# A nanobody against PatD

The target is the heterocyst frequency control protein PatD from Cyanophyceae.

Target sequence: MLPDLYYQCYQKLSELLKGIQQAATAPEVNPPRLRQNVLAAQQYFQQQIASLDSQDIDPAVESRVRSLQTEISKQFNLLIMDVTFLQAARQPQTLQTRQQQITQRLQTLLSYCEAILSLDKVDKGDKGDKGD

Starting nanobody, numbered sequentially along the chain: QVQLQESGGGLVQAGGSLRLSCAASGSTSSIKIMGWYRQAPGKEREFVAGITKNDFILYADSVKGRFTISRDNDTVYLQMNSLKPEDTAVYYCAASLRSSSFRASYMAYWGQGTQVTVSS

This is the structural model for those sequences.
Amino acid sequence: MLPDLYYQCYQKLSELLKGIQQAATAPEVNPPRLRQNVLAAQQYFQQQIASLDSQDIDPAVESRVRSLQTEISKQFNLLIMDVTFLQAARQPQTLQTRQQQITQRLQTLLSYCEAILSLDKVDKGDKGDKGD
Amino acid sequence: QVQLQESGGGLVQAGGSLRLSCAASGSTSSIKIMGWYRQAPGKEREFVAGITKNDFILYADSVKGRFTISRDNDTVYLQMNSLKPEDTAVYYCAASLRSSSFRASYMAYWGQGTQVTVSS
Repeated sequence: MLPDLYYQCYQKLSELLKGIQQAATAPEVNPPRLRQNVLAAQQYFQQQIASLDSQDIDPAVESRVRSLQTEISKQFNLLIMDVTFLQAARQPQTLQTRQQQITQRLQTLLSYCEAILSLDKVDKGDKGDKGD
Repeated sequence: QVQLQESGGGLVQAGGSLRLSCAASGSTSSIKIMGWYRQAPGKEREFVAGITKNDFILYADSVKGRFTISRDNDTVYLQMNSLKPEDTAVYYCAASLRSSSFRASYMAYWGQGTQVTVSS
């Protein structure tokens, strides 16, 4: 089981990633702004999620959480490179290819967030904790 | 050992504003989260707003858009705008040495509270 704060932090990360995905698929993409938003989301992950106290994580899921956090970190680094390549794209075919790559990576990042957010449901059955 | 001291409560008309302060003293470097909680007569203490050492912020739905939490070193503030009679309560500052939850049951240190009264 994850502590309440972990869920809230990953929900916020998911919201940031969805916003980036919407901007990345817009007809007039702004690559410098997109890169800035990706960097901000990566900094949020490092500052708020990767720094969270692991003592309260249920040992049964700790290995999965750590593995997913490692994958999220790798995907952010690759996403920064994808947006950098988008900035360099000049041909419409290359631009479309770079946008598809960015969208796929964002979907992967979102799937990792959902995997973490779903961990509590497997362990708790039909009950959840309410925030106070 | 941590000690918390609230200030800034008082009486205000609906629609008005108040700014609460919570000064932490003692072994403050160990604090991972601080938050504001409130208790109205006959009700349980409820979460209002919280902030982590790394500046993650959470608000209760009932105060979003009206209240703003902020931190300056070991002092946490709650700017309360557009106050409603329903906001009338004793407001408590609390701190935890763990970064796991803003739930009141996870808070290790509590202030004595400051009264906020919002009149119609």

All structures and outcomes here are computed predictions, not measurements.

## CDR3 at target D56

The first design makes the change R98S in CDR3 of the starting nanobody, our initial template. The arginine forms a salt bridge with target D56. For R98S, the model expects binding to fall. The variant cannot be placed reliably, so its contacts are unknown, but serine may be too short to replace what arginine offers here. We keep R98.

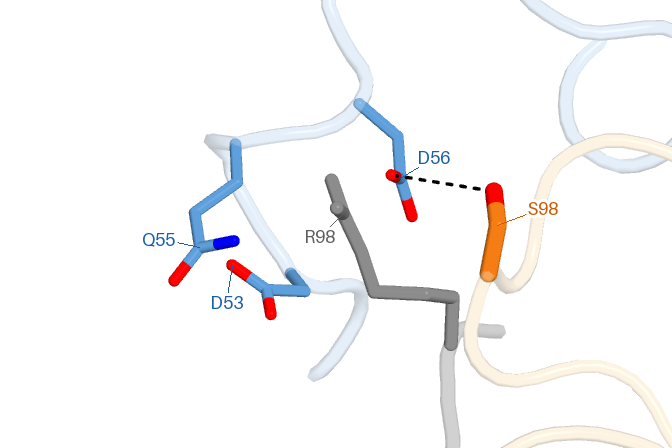
R98S beside target D53, Q55 and D56, with the old side chain in gray, the new one in orange and target residues in blue. These views use one predicted model apiece and draw its polar contacts as dashes; the text goes by what most predictions agree on, which may be fewer bonds.

Two residues along comes S100I. The serine rests against target P3 and D56, hydrogen-bonds to D56, and pairs its backbone with that of target L5. For this binder, S100I is predicted to be about neutral for binding. Isoleucine keeps the packing and the L5 bond and adds a main-chain bond with target D4, while the hydrogen bond to D56 goes, as does one from binder S99 to target D53. The gain may offset the losses, and the template stands.

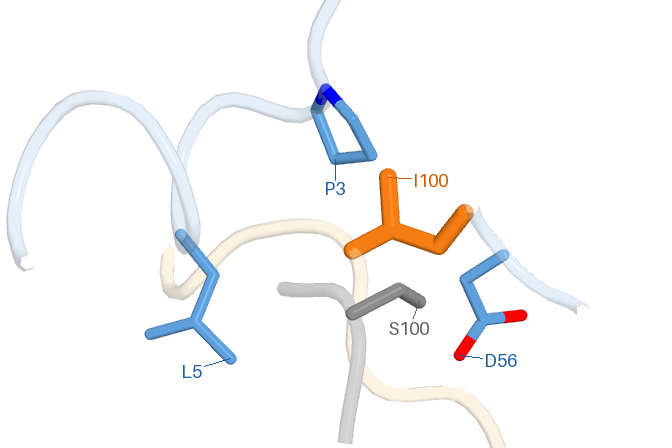
S100I with target P3, L5 and D56.

## CDR1 and CDR2 along the target's first helix

F56M changes a CDR2 residue whose ring lies against target L5, Q8, C9 and Y44, and whose backbone hydrogen-bonds to target Q48. Introducing F56M is expected to leave binding roughly intact. Methionine, also large and hydrophobic, could plausibly cover the same surface, but the modelled complex is too uncertain to show it. F56 stays.

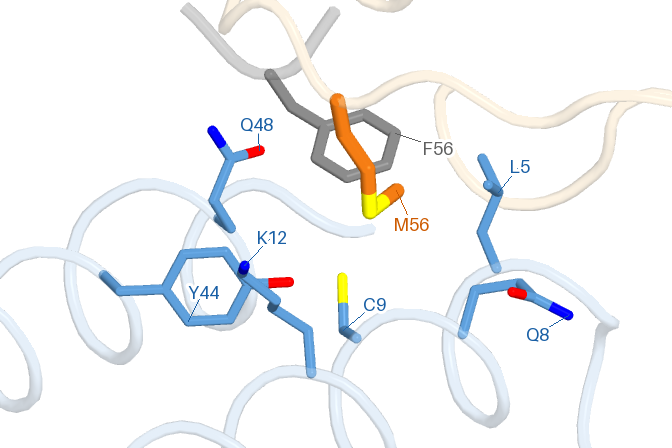
F56M among target L5, Q8, C9, K12, Y44 and Q48.

In CDR1, I33F replaces an isoleucine that makes no consistent contact with the target. Carrying I33F, the binder forms a stronger predicted interaction than the template does. The ring reaches target L5, which binder F56 now releases, and CDR3 gains contacts too: the S99 backbone bonds to target D53, and F102 meets target D4 through packing and a backbone hydrogen bond. The larger side chain probably closes a hydrophobic gap and helps seat the neighbouring loop. This design becomes the template.

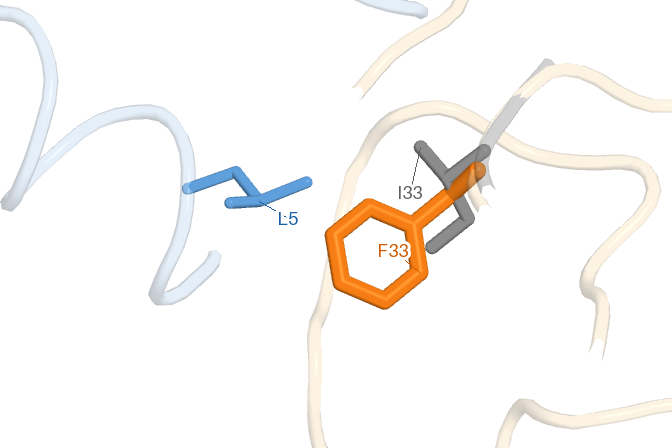
I33F next to target L5.

Back in CDR2, L58P changes a leucine that only grazes target L5 in this template. Against the target, the L58P variant performs on par with the template in the prediction. Proline settles against L5, binder F56 regains its own L5 contact, and binder S99 adds a hydrogen bond to target D53. These contacts do not explain why nothing is gained, and the change is not carried forward.

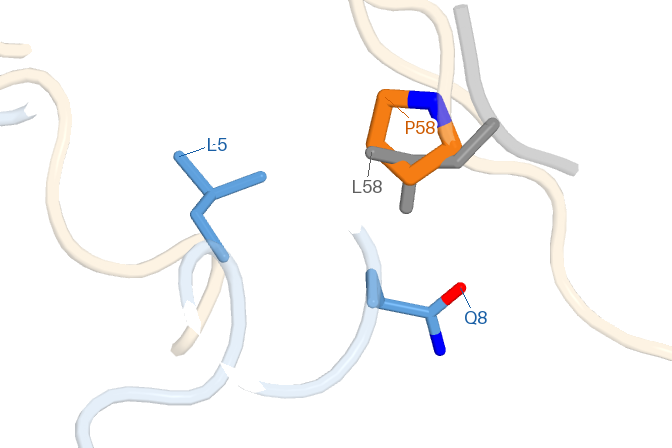
L58P with target L5 and Q8.

## CDR3 between the target's N terminus and its D53 loop

S100F puts a ring in place of the serine that touches target P3 and hydrogen-bonds to target D56 and the L5 backbone. Against the template, S100F likely loses on predicted binding, and by a wide margin. No dependable structure emerges. Phenylalanine has no hydroxyl to offer D56 and may fit poorly where the backbones run so close, so we keep the serine.

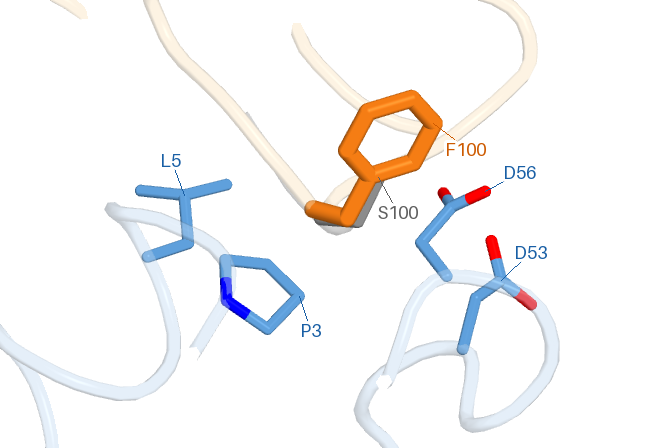
S100F laid onto the earlier design's pose, with target P3, L5, D53 and D56.

S100Y replaces the same serine, between target P3 and D56, with a ring that carries a hydroxyl. For S100Y, the model expects binding to fall sharply. The placement is again uncertain, but tyrosine's hydroxyl lies far from its backbone and presumably cannot stand in for serine's. The template is unchanged.

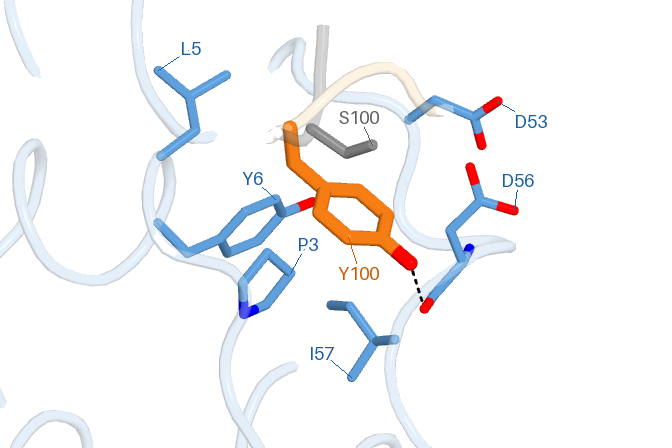
S100Y with target P3, L5, Y6, D53, D56 and I57.

Next door, S99N changes a serine that holds target D53 both ways, backbone to side chain and side chain to backbone. For this binder, S99N is predicted to help binding greatly. Asparagine keeps the backbone bond to the D53 side chain, lies against target L52, and now pairs its main chain directly with that of D53. Elsewhere, target L5 trades its contact with binder F33 for one with L58. A compact polar residue with a little more reach may bring the two loops into better register. S99N joins I33F in the template.

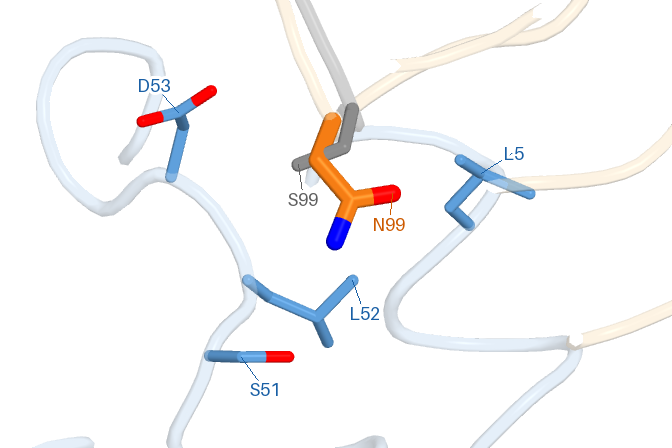
S99N with target L5, S51, L52 and D53.

## CDR1 and CDR3 around target D53

K32F changes the CDR1 lysine that forms a salt bridge with target D53. Introducing K32F is expected to lower binding steeply. The ring only brushes target S51, and a new contact between binder F102 and target L5 does not compensate. The likely cost is leaving the aspartate without its positive partner. K32 stays.

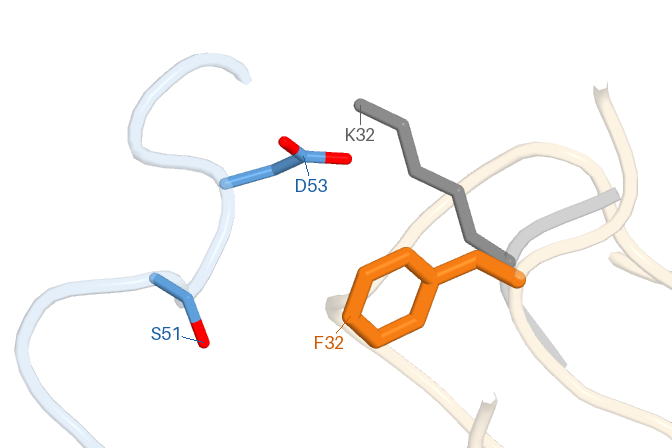
K32F beside target S51 and D53.

N99W replaces the asparagine that touches target L52 and bonds through its backbone to target D53. Carrying N99W, the binder forms a far weaker modelled interaction than the template does. There is no trustworthy structure to inspect, though an indole may well be too large to let the backbones pair. We keep N99.

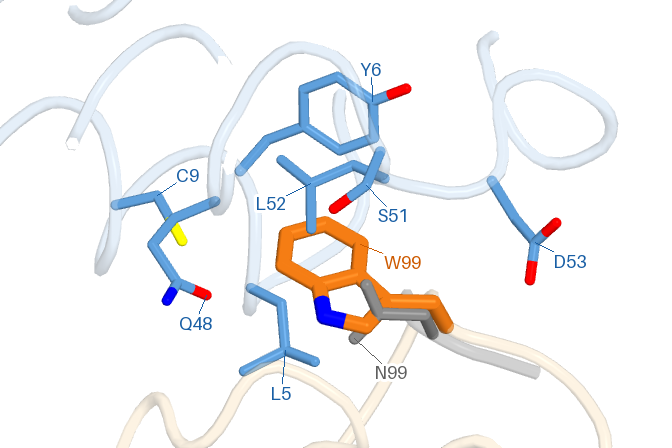
N99W laid onto the earlier design's pose, with target L5, Y6, C9, Q48, S51, L52 and D53.

R98Y changes the CDR3 arginine that lies along target D56 and pairs with its charge. Against the target, the R98Y variant is predicted to perform far worse than the template. Tyrosine leans on target D53 and Q55 instead, and the salt bridge is gone. Binder N99 exchanges its main-chain pairing with D53 for a side-chain bond, and binder S100 loses its packing against D56, although F33 and F102 pick up target L5. The rigid ring seems to disturb its neighbours, which may matter more than the lost charge. R98 remains.

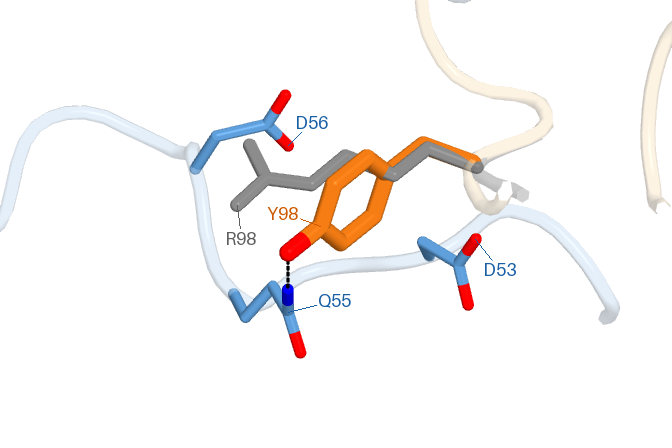
R98Y with target D53, Q55 and D56.

## The helical face and the adjoining loop

L58V shortens the CDR2 leucine, which now contacts target L5 and Q8. Against the template, L58V likely wins on computed binding. Valine keeps only Q8, while binder F33 and F102 both close onto L5. The smaller residue probably leaves room for those rings to cover the target's leucine. The template now carries I33F, L58V and S99N.

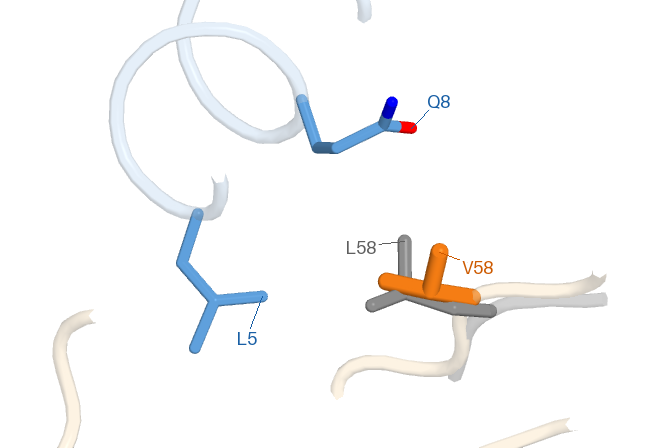
L58V beside target L5 and Q8.

In CDR3, N99F replaces the asparagine whose backbone bonds to both the main chain and the side chain of target D53. For N99F, the model expects binding to drop a long way. Phenylalanine touches target L52 but makes neither bond. Binder R98 also leaves target Q55, while F102 gains target Q8. A bulky ring here apparently prevents the close backbone approach, and packing is a poor substitute. The change is dropped.

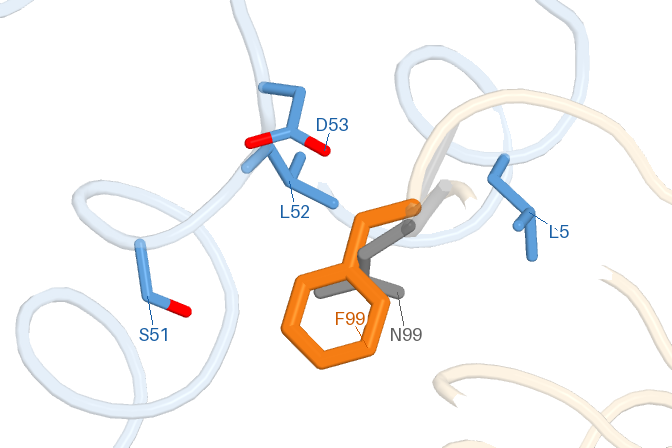
N99F with target L5, S51, L52 and D53.

F56N changes the CDR2 ring, which in this template spans target Q8, C9, K12, Y44 and Q48. For this binder, F56N is predicted to hinder binding severely. Asparagine retains only Q48, and over in CDR3, R98 loses target Q55 and Y106 loses target D56. A small polar side chain probably cannot cover this patch between helices as phenylalanine, or perhaps methionine, can. F56 stays.

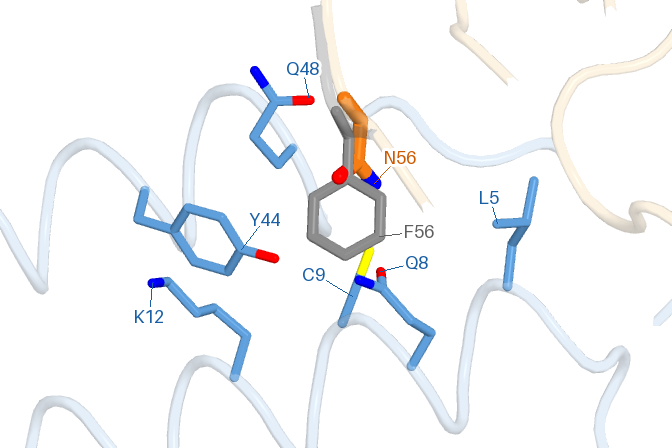
F56N among target L5, Q8, C9, K12, Y44 and Q48.

## CDR3 against target P3, Q55 and D56

R98L replaces the arginine that rests on target Q55 and D56 and forms a salt bridge with the latter. Introducing R98L is expected to leave binding about where it is. Leucine lies against target D53 and Q55, and D56 gains a hydrogen bond from binder Y106 while losing its packing with S100. The salt bridge thus looks dispensable. Taken with serine and tyrosine, this suggests that the position needs aliphatic length without a rigid ring. The template keeps arginine.

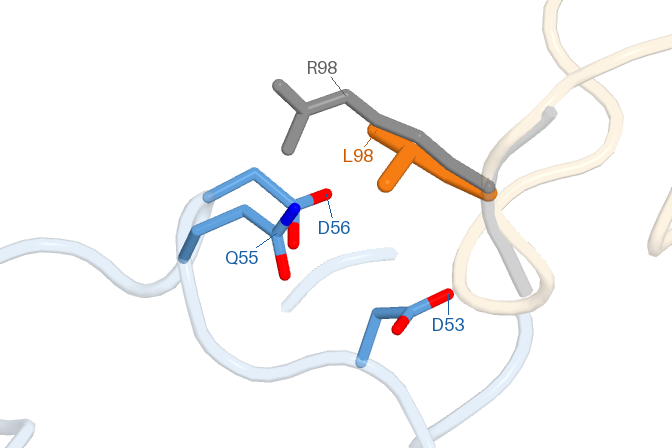
R98L with target D53, Q55 and D56.

S100F returns, now on the template that includes N99 and V58. The serine still touches target P3 and D56 and hydrogen-bonds to D56 and the L5 backbone. Carrying S100F, the binder forms a much weaker predicted interaction than the template does. The packing and the L5 bond survive, but the hydrogen bond to D56 is lost, along with the contacts of binder R98 with target Q55 and binder Y106 with D56. The ring may nudge the loop away from that edge of the site. We keep S100.

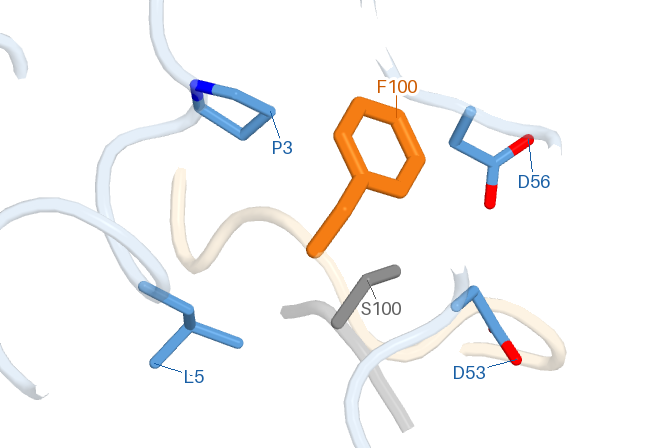
S100F with target P3, L5, D53 and D56.

S100V puts a small branched side chain in place of that serine, with its contacts to target P3, L5 and D56. Against the target, the S100V variant performs far worse than the template in the prediction. Valine preserves everything except the hydrogen bond to D56, which points to the hydroxyl rather than size alone. Isoleucine also lacks it, and may be tolerated in the starting nanobody because it gains a backbone bond with target D4. The template stands.

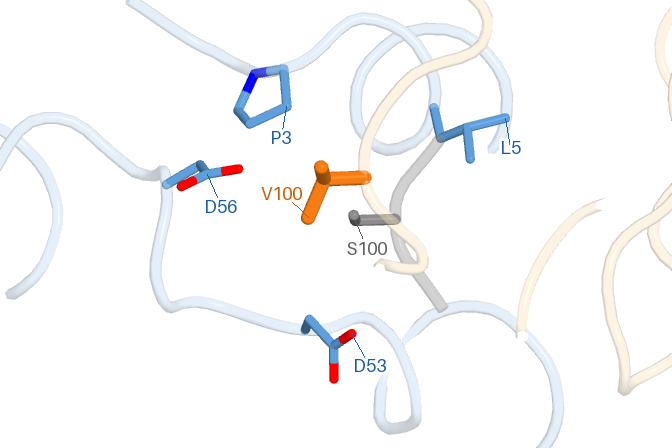
S100V with target P3, L5, D53 and D56.

## The whole interface

The best design carries I33F, L58V and S99N. It is predicted to bind far better than the starting nanobody, and its interface is modelled with confidence.

Final sequence: QVQLQESGGGLVQAGGSLRLSCAASGSTSSIKFMGWYRQAPGKEREFVAGITKNDFIVYADSVKGRFTISRDNDTVYLQMNSLKPEDTAVYYCAASLRNSSFRASYMAYWGQGTQVTVSS

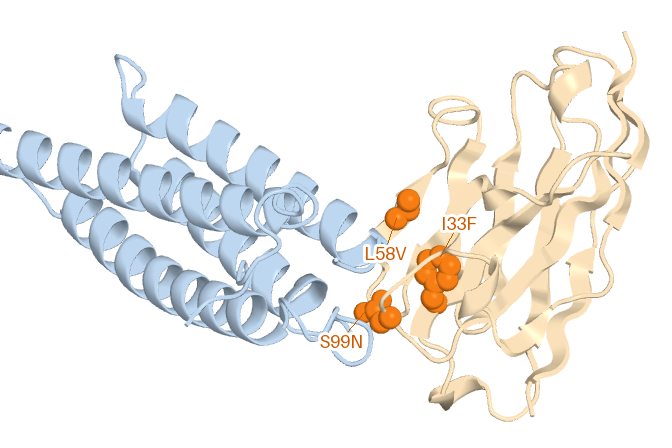
The final complex, with the target in pale blue, the binder in pale orange and the side chains changed by I33F, L58V and S99N as orange spheres.

On PatD's helical face, the predictions favor hydrophobic cover. That means a large nonpolar residue at binder position 56 over target Q8, C9, K12, Y44 and Q48, an aromatic ring at 33 to reach target L5, and a compact valine at 58, which seems to let F33 and F102 share that leucine. Binder N54 adds hydrogen bonds to target Q47, Q48 and S51, S101 and F102 hold target D4, and Y106 touches target D56, though no change tests these positions.

Along the target's acidic loop, the predictions favor a close polar fit: a positive charge at binder 32 for target D53, asparagine at 99 to support backbone pairing with D53, and serine at 100 to hydrogen-bond to target D56. Position 98 takes arginine or leucine. The things to avoid are aromatic rings at 32, 98, 99 and 100, valine at 100, and short polar side chains at 56 and 98.